# Side-chain replacements in a minibinder against 3-dehydroquinate dehydratase

The target was 3-dehydroquinate dehydratase, a shikimate pathway enzyme, from *Yersinia pseudotuberculosis* serotype IB. The site comprised part of its β-sheet, an adjacent helix and the surrounding loops.

Target sequence: MSDKFHILLLNGPNLNLLGTREPEKYGYTTLAEIVSQLEIQAQGMDVALSHLQSNAEHALIDSIHQARGNTDFILINPAAFTHTSVALRDALLGVQIPFIEIHLSNVHAREPFRHHSYLSDIAVGVICGLGADGYNFALQAAVNRLSKSN

Starting binder sequence: GVPIGKEPDKTNLYAYARVKEADGEPVWLVVPKPEGKPDPEEDRELLKKLGELFIERIEAAEAARRAAQ

Predicted complex (target, then binder):
Amino acid sequence: MSDKFHILLLNGPNLNLLGTREPEKYGYTTLAEIVSQLEIQAQGMDVALSHLQSNAEHALIDSIHQARGNTDFILINPAAFTHTSVALRDALLGVQIPFIEIHLSNVHAREPFRHHSYLSDIAVGVICGLGADGYNFALQAAVNRLSKSN
Amino acid sequence: GVPIGKEPDKTNLYAYARVKEADGEPVWLVVPKPEGKPDPEEDRELLKKLGELFIERIEAAEAARRAAQ
């Protein structure tokens, strides 16, 4: 049987350091472990999960462009680009794929420059402060929405 | 339970969602930090339950938005 949906997971800069950097804020789970658990969850739901982590803004933007026409939902932890990237915002608007914005920590309990997001007003929703579990909730949310809409 | 409605103080939340209603006013679903002594197993079960309500609320708001257009 082919997969029901295709979901793209994007992770922005420095998330490749998860598990060793600032574990009191981000937990001890590595990005590889997060992706592995999401792949298991997706397989159990008949979802094709693609993923990319990049420190390069253009790589994330190009991945969003390439998702047009073949991807049903985006899960994105934009990391620092949350607070700086109009270009990433415009890429998401341009392809009009629904997305959920994810943050491991509660960015609103941190520095003032983390309080603004260029993405949140156009996202389906924002999940923050749940650590790695936020990814699992986001995947479930995306599948539930796609299942009821289709 | 998790409060739903007016814009919350996000500094004391585990999670939130902002969903646009048909009239343009946001609805907030929030997962507050627990008071008292943490219990990781109870916290995880609560967060799972609140995550399910989070999804349900987003879909209700989207349905209301479509009906108002």

The 69-residue starting minibinder could not be placed reliably on the target. Each trial applied replacements to the best design so far, termed the current lead, and was judged against it. All structures and binding outcomes were computational estimates, and none was measured.

## Trial 1. I55V, R57A and E59D

The helix replacements I55V, R57A and E59D left predicted binding equally poor and were not kept. They shortened a hydrophobic and an acidic side chain and removed a positive charge. Neither design had a dependable placement, so contacts could not be compared.

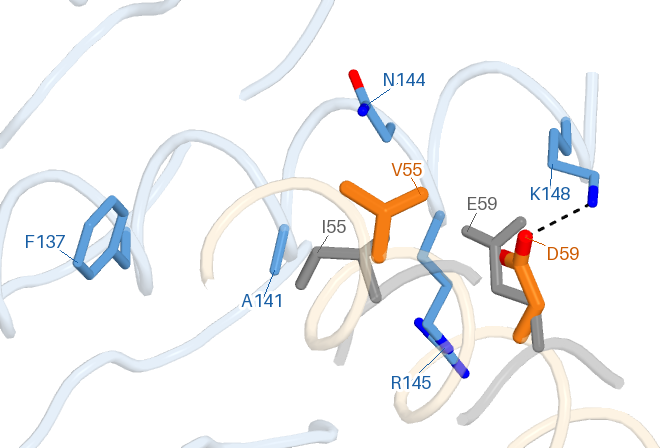
I55V and E59D, with old side chains in gray, new ones in orange and target F137, A141, N144, R145 and K148 in blue. In every panel, a dashed line is a polar contact in that particular model; some don't hold up in repeat predictions, and the text doesn't count them.

## Trial 2. K10P and T11A

With K10P and T11A, predicted binding was again no better. Proline restricts a backbone and alanine lacks threonine's hydroxyl, but altering this binder loop produced no credible interface. The starting design remained the current lead.

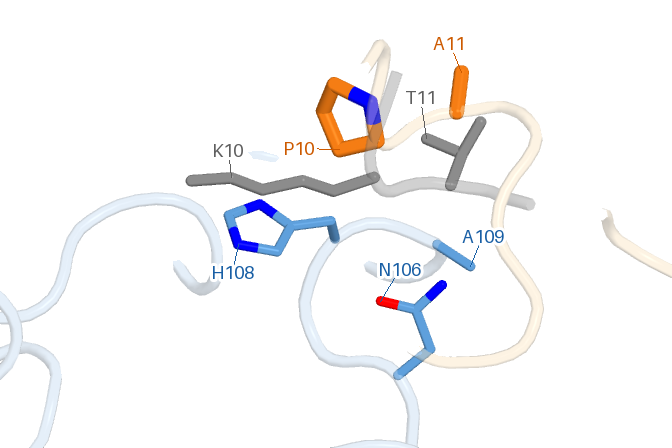
K10P and T11A beside target N106, H108 and A109.

## Trial 3. I58D and E59S

Combining I58D with E59S made no difference to the poor predicted binding. The binder helix exchanged a hydrophobic side chain for an acid and lost the neighbouring charge. Its position on the target stayed uncertain, and both replacements were dropped.

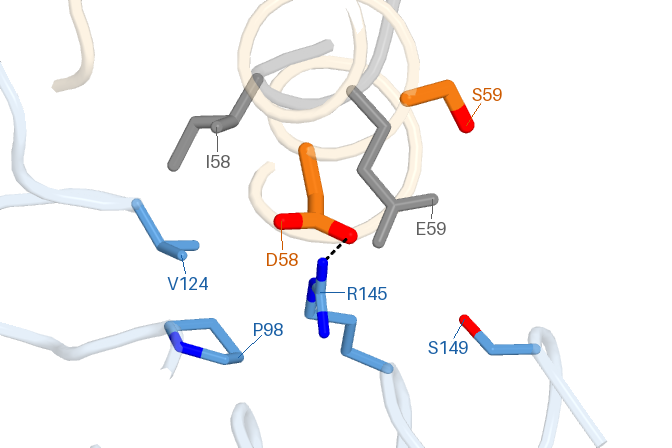
I58D and E59S near target P98, V124, R145 and S149, with the old binder laid onto the new pose.

## Trial 4. R18K, R44H and K48M

R18K, R44H and K48M were predicted to leave binding as poor as before. The binder's first strand kept its charge while the helix became less positive. No reliable complex emerged, and the starting sequence was retained.

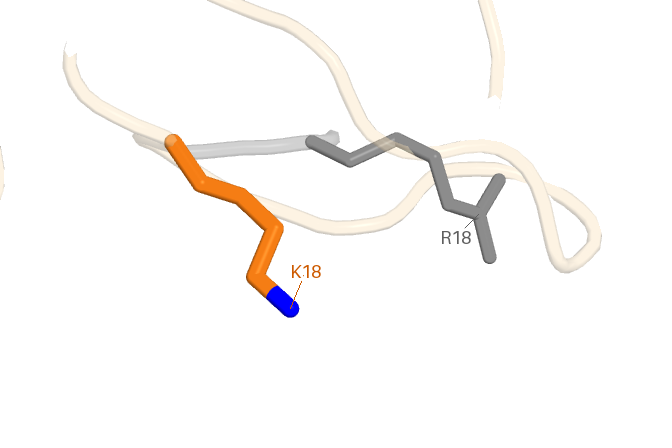
R18K, with the old binder superposed on the new pose and no target residue near enough to draw.

## Trial 5. L47K and E62S

Together, L47K and E62S were predicted to boost binding greatly, and the variant became the current lead. The binder helix now had a defined position, with K47 against target L130 and S62 against target R145. Lysine can lay its hydrocarbon stem on a leucine while keeping its charge in water, and the small serine may have fitted beside R145 more easily than glutamate. Their contributions were not separated.

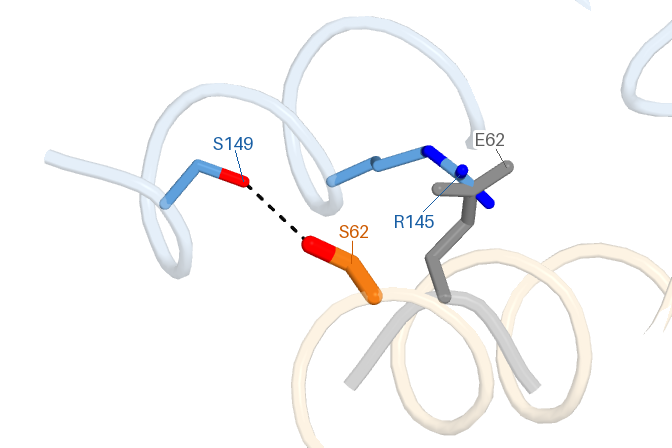
E62S beside target R145 and S149, with the old binder overlaid on the new pose.

## Trial 6. Y14I, R18M and E59D

Predicted binding was essentially unchanged by Y14I, R18M and E59D, so the current lead stood. On the first strand, either residue at position 14 only grazed target N106 and G129. M18 kept the backbone pairing with target V126 and added packing on G125, but lost arginine's hydrogen bond to the S120 backbone. In the helix, D59 gave up contact with target N144 and formed a salt bridge with K148. Gains and losses may have cancelled.

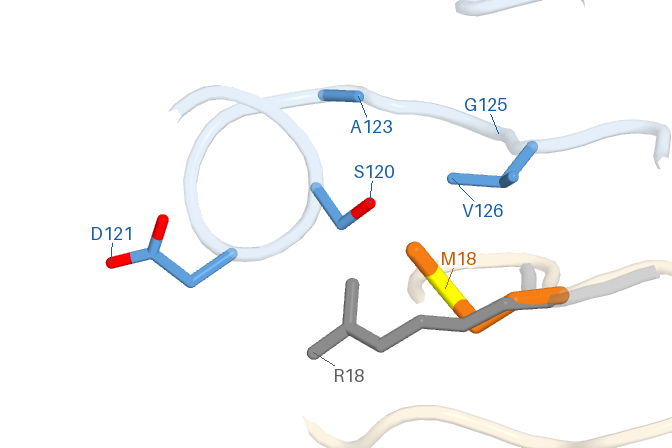
R18M with target S120, D121, A123, G125 and V126.

## Trial 7. Y14I, R18M and K20R

The combination of Y14I, R18M and K20R was predicted to boost binding, and all three were carried forward. Binder K20 had paired with the backbone of target V124 and rested against that residue. R20 preserved this, packed against target D121 and hydrogen-bonded to the backbones of S120, D121 and A123.

Arginine's branched tip suits a loop offering backbone carbonyls. Comparison with trial 6 suggested that K20R drove the gain, although the variants also differed at position 59.

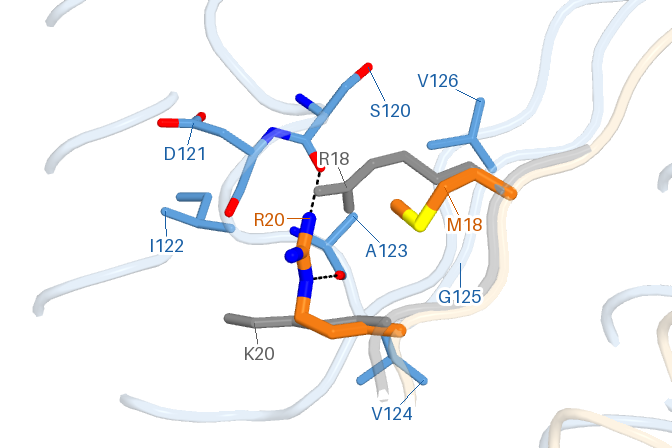
R18M and K20R alongside target residues S120 to V126.

## Trial 8. T11A, E45R and K48L

T11A, E45R and K48L had little net effect on predicted binding and were set aside. Loop residue T11 had rested on target H108, which alanine scarcely reached. In the helix, L48 made fuller contact with target F137 than lysine had, perhaps compensating. Position 45 had no consistent target partner with either charge.

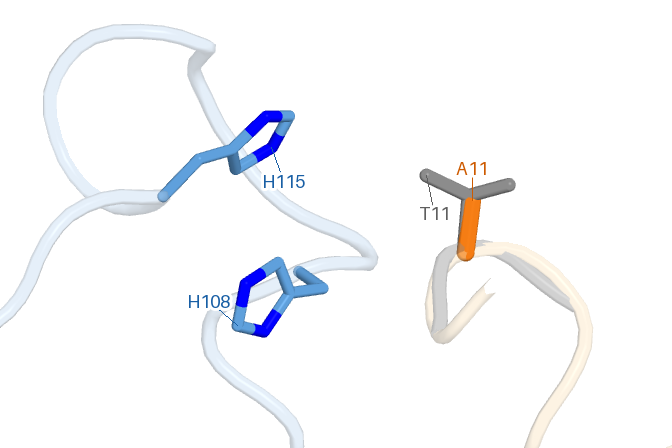
T11A near target H108 and H115.

## Trial 9. T11L and R66E

After T11L and R66E, predicted binding stayed about level, and neither was adopted. Leucine, though larger than threonine, only brushed target H108. Near the end of the binder helix, E66 kept contact with target S149 and hydrogen-bonded to the backbone of N150, whereas arginine had bonded to that of K148. The target's terminus apparently accommodated either charge.

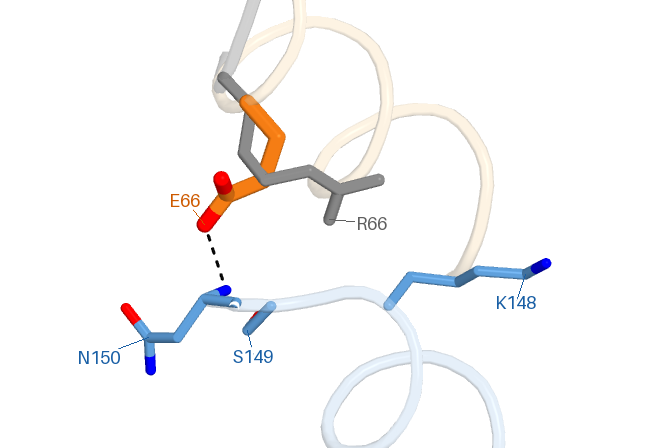
R66E with target K148, S149 and N150.

## Trial 10. M18L, K47L, F54S and R65W

M18L, K47L, F54S and R65W were predicted to diminish binding severely and were rejected. The binder could no longer be placed reliably. In the current lead, helix residue F54 covered target I100, G125, I127 and A141, a nonpolar patch poorly suited to a small, polar serine. That loss was a plausible cause, but M18 on target G125 and V126, K47 on L130 and R65 near R145 had changed too.

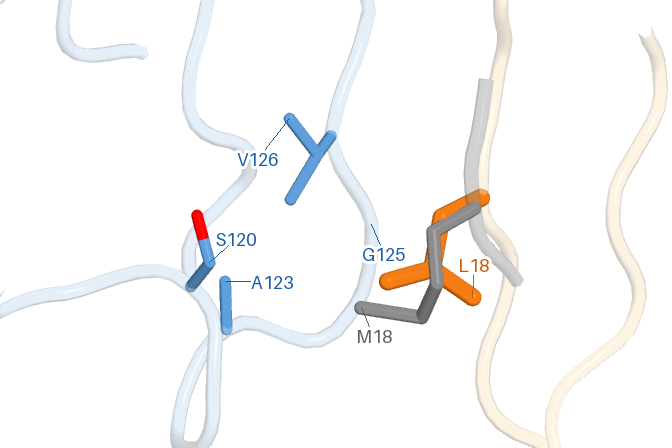
M18L near target S120, A123, G125 and V126.

## Trial 11. A17L and R65W

The pair A17L and R65W was predicted to diminish binding and was discarded. On the first strand, L17 pressed against target I127 and L130, where alanine had made little contact. W65 removed a like charge near target R145 but found no lasting partner.

Meanwhile, binder L50 lost target L130, T11 lost H108, and E59 lost its hydrogen bond to N144. Leucine may have crowded the interface, although the tryptophan could also have been responsible.

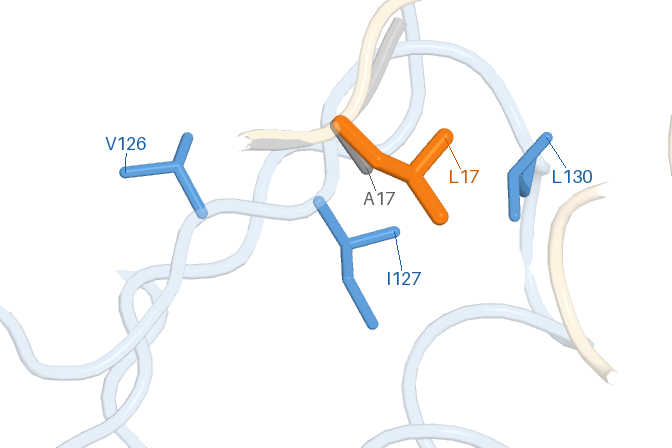
A17L beside target V126, I127 and L130.

## Trial 12. T11A, L13V, V30S and I58F

A slight boost in binding was predicted for T11A, L13V, V30S and I58F, making this variant the current lead. Helix residue F58 kept isoleucine's contacts with target V124, A141 and R145 and also reached F73 and I100. In the loop, A11 lost target H108 while V13 preserved a backbone hydrogen bond to N106. Position 30, on the second strand, stayed outside the interface. Wider hydrophobic coverage by the ring could explain the gain, but was not tested alone.

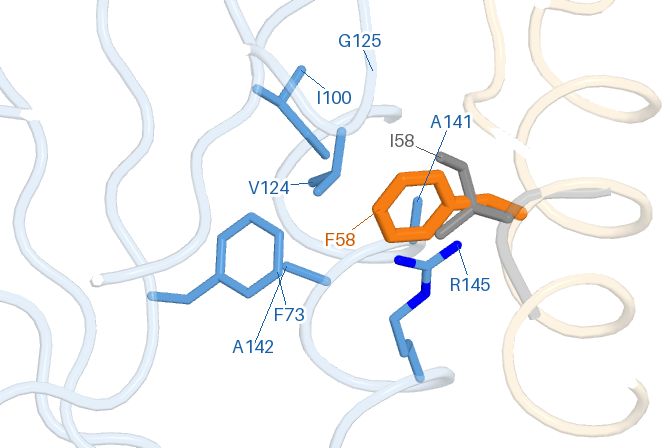
I58F among target F73, I100, V124, A141 and R145.

## Trial 13. K47L and F54N

Introducing K47L and F54N was predicted to diminish binding, so the current lead was retained. L47 still lay against target L130 but lost lysine's hydrogen bond to the G129 backbone. N54 only skimmed target I127 and A141, abandoning I100 and G125, while binder F58 lost target F73. As in trial 10, a polar residue probably suited this patch poorly, but K47L accompanied it both times.

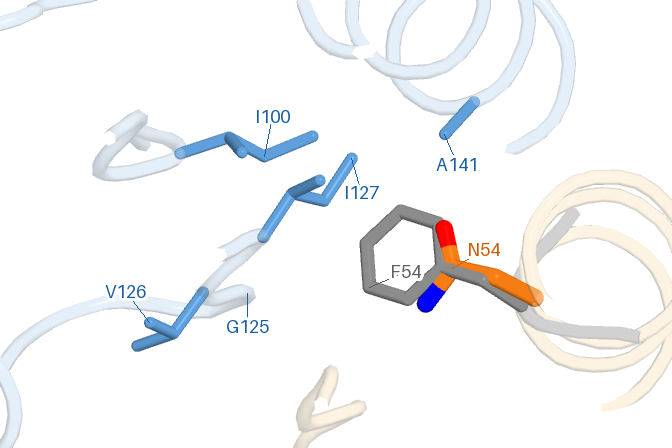
F54N with target I100, G125, V126, I127 and A141.

## Trial 14. F58M and E59N

F58M and E59N were predicted to diminish binding slightly and were not kept. Methionine preserved most of the ring's contacts but fell short of target F73. Neutral N59 still touched target K148, without the salt bridge or the packing on N144. The penalty may have been small because position 58 remained hydrophobic.

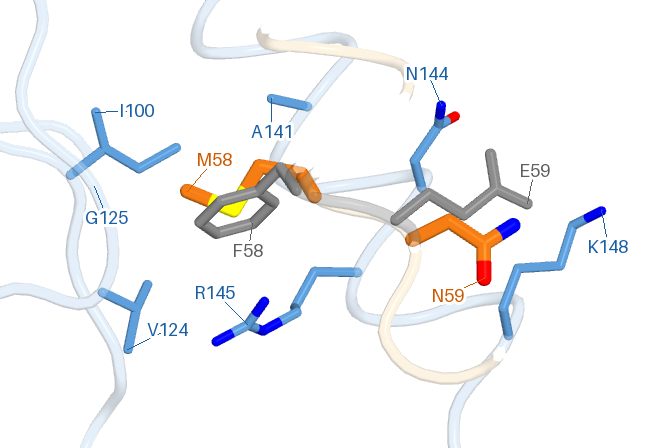
F58M and E59N near target I100, V124, A141, N144, R145 and K148.

## Trial 15. R20S and F58S

Binding was predicted to diminish with R20S and F58S, and both were rejected. S20 maintained the strand pairing with target V124 but lost arginine's hydrogen bonds to the S120, D121 and A123 backbones. Of the target residues that F58 had covered, S58 touched only A141. Serine was probably too short at both positions, although the cost could not be apportioned.

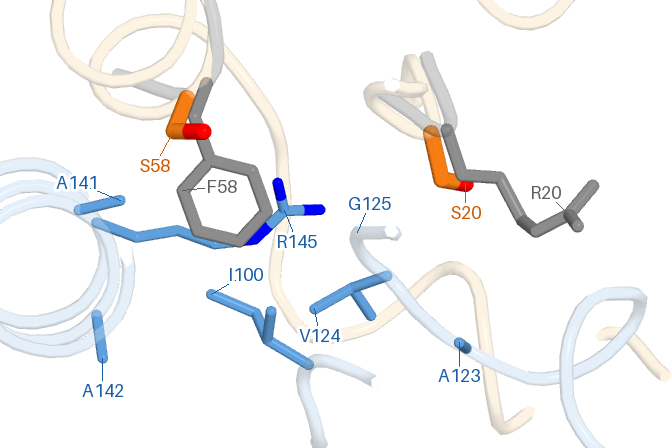
R20S and F58S with target I100, A123, V124, A141 and R145.

## Trial 16. I55L and F58I

I55L and F58I left predicted binding about the same, and the current lead stood. L55 met target F137, Q140 and A141 just as isoleucine had. I58 retained only target A141 and R145, while binder Y16 gained contact with N106 and H108, and L50 with L130. These gains may have offset the smaller side chain, and an aromatic ring at position 58 appeared dispensable here.

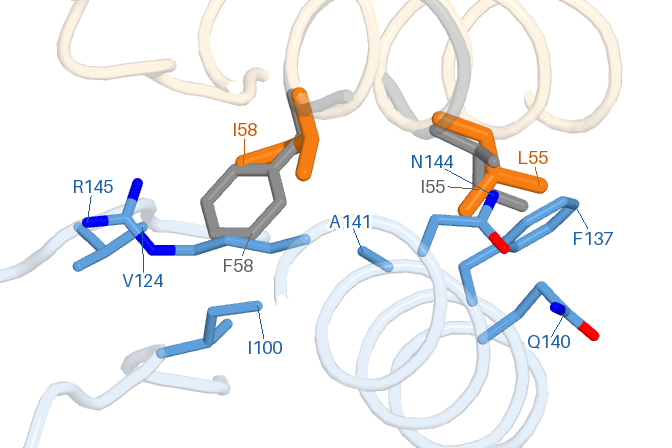
I55L and F58I beside target I100, V124, F137, Q140, A141 and R145.

## Trial 17. E42R, E52R and E59D

The helix replacements E42R, E52R and E59D were predicted to boost binding slightly and were adopted. D59 kept the salt bridge to target K148 and added a hydrogen bond to N144. Position 42 remained without a steady partner, and position 52 still only grazed target F137. The shorter acid may have fitted better, but E59D had accompanied no gain in trial 6, and the charge reversals could have contributed.

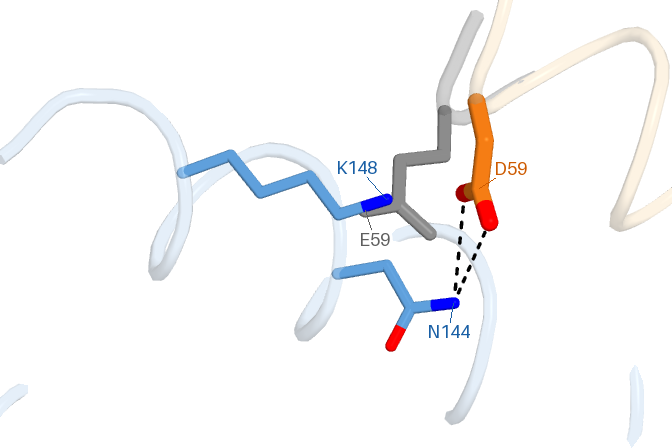
E59D with target N144 and K148.

## The resulting design and the target's preferences

The trial 17 variant was the best overall, with a confidently modelled interface and far better predicted binding than the start. It carried T11A, L13V, Y14I, R18M, K20R, V30S, E42R, L47K, E52R, I58F, E59D and E62S.

Final binder sequence: GVPIGKEPDKANVIAYAMVREADGEPVWLSVPKPEGKPDPERDRELKKKLGRLFIERFDAASAARRAAQ

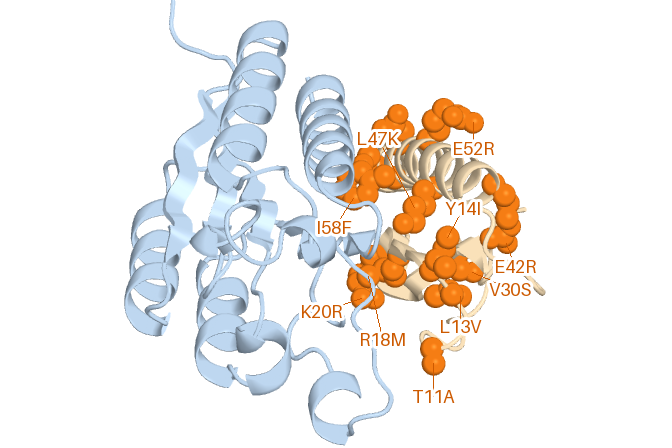
The final complex, with the target in pale blue, the binder in pale orange and side chains differing from the start as orange spheres.

The predictions favored a binder that engaged this site with both a strand and a helix. Binder Y16, M18 and R20 paired through their backbones with target C128, V126 and V124, and arginine at position 20 also reached the adjoining target loop.

On the helix, the favored core was hydrophobic: phenylalanine at 54 over target I100 and I127, isoleucine or leucine at 55 against F137, and phenylalanine or isoleucine at 58 against A141. It was flanked by lysine at 47 beside target G129 and L130, an acid at 59 facing N144 and K148, and a small serine at 62 against R145. Binder positions 11, 45, 48 and 66 tolerated the alternatives tried.

The predictions disfavored variants with small polar residues at binder positions 20, 54 or 58, leucine at 47, or added bulk at 17 together with tryptophan at 65. Because the replacements came in groups, each preference for a single position remained an inference.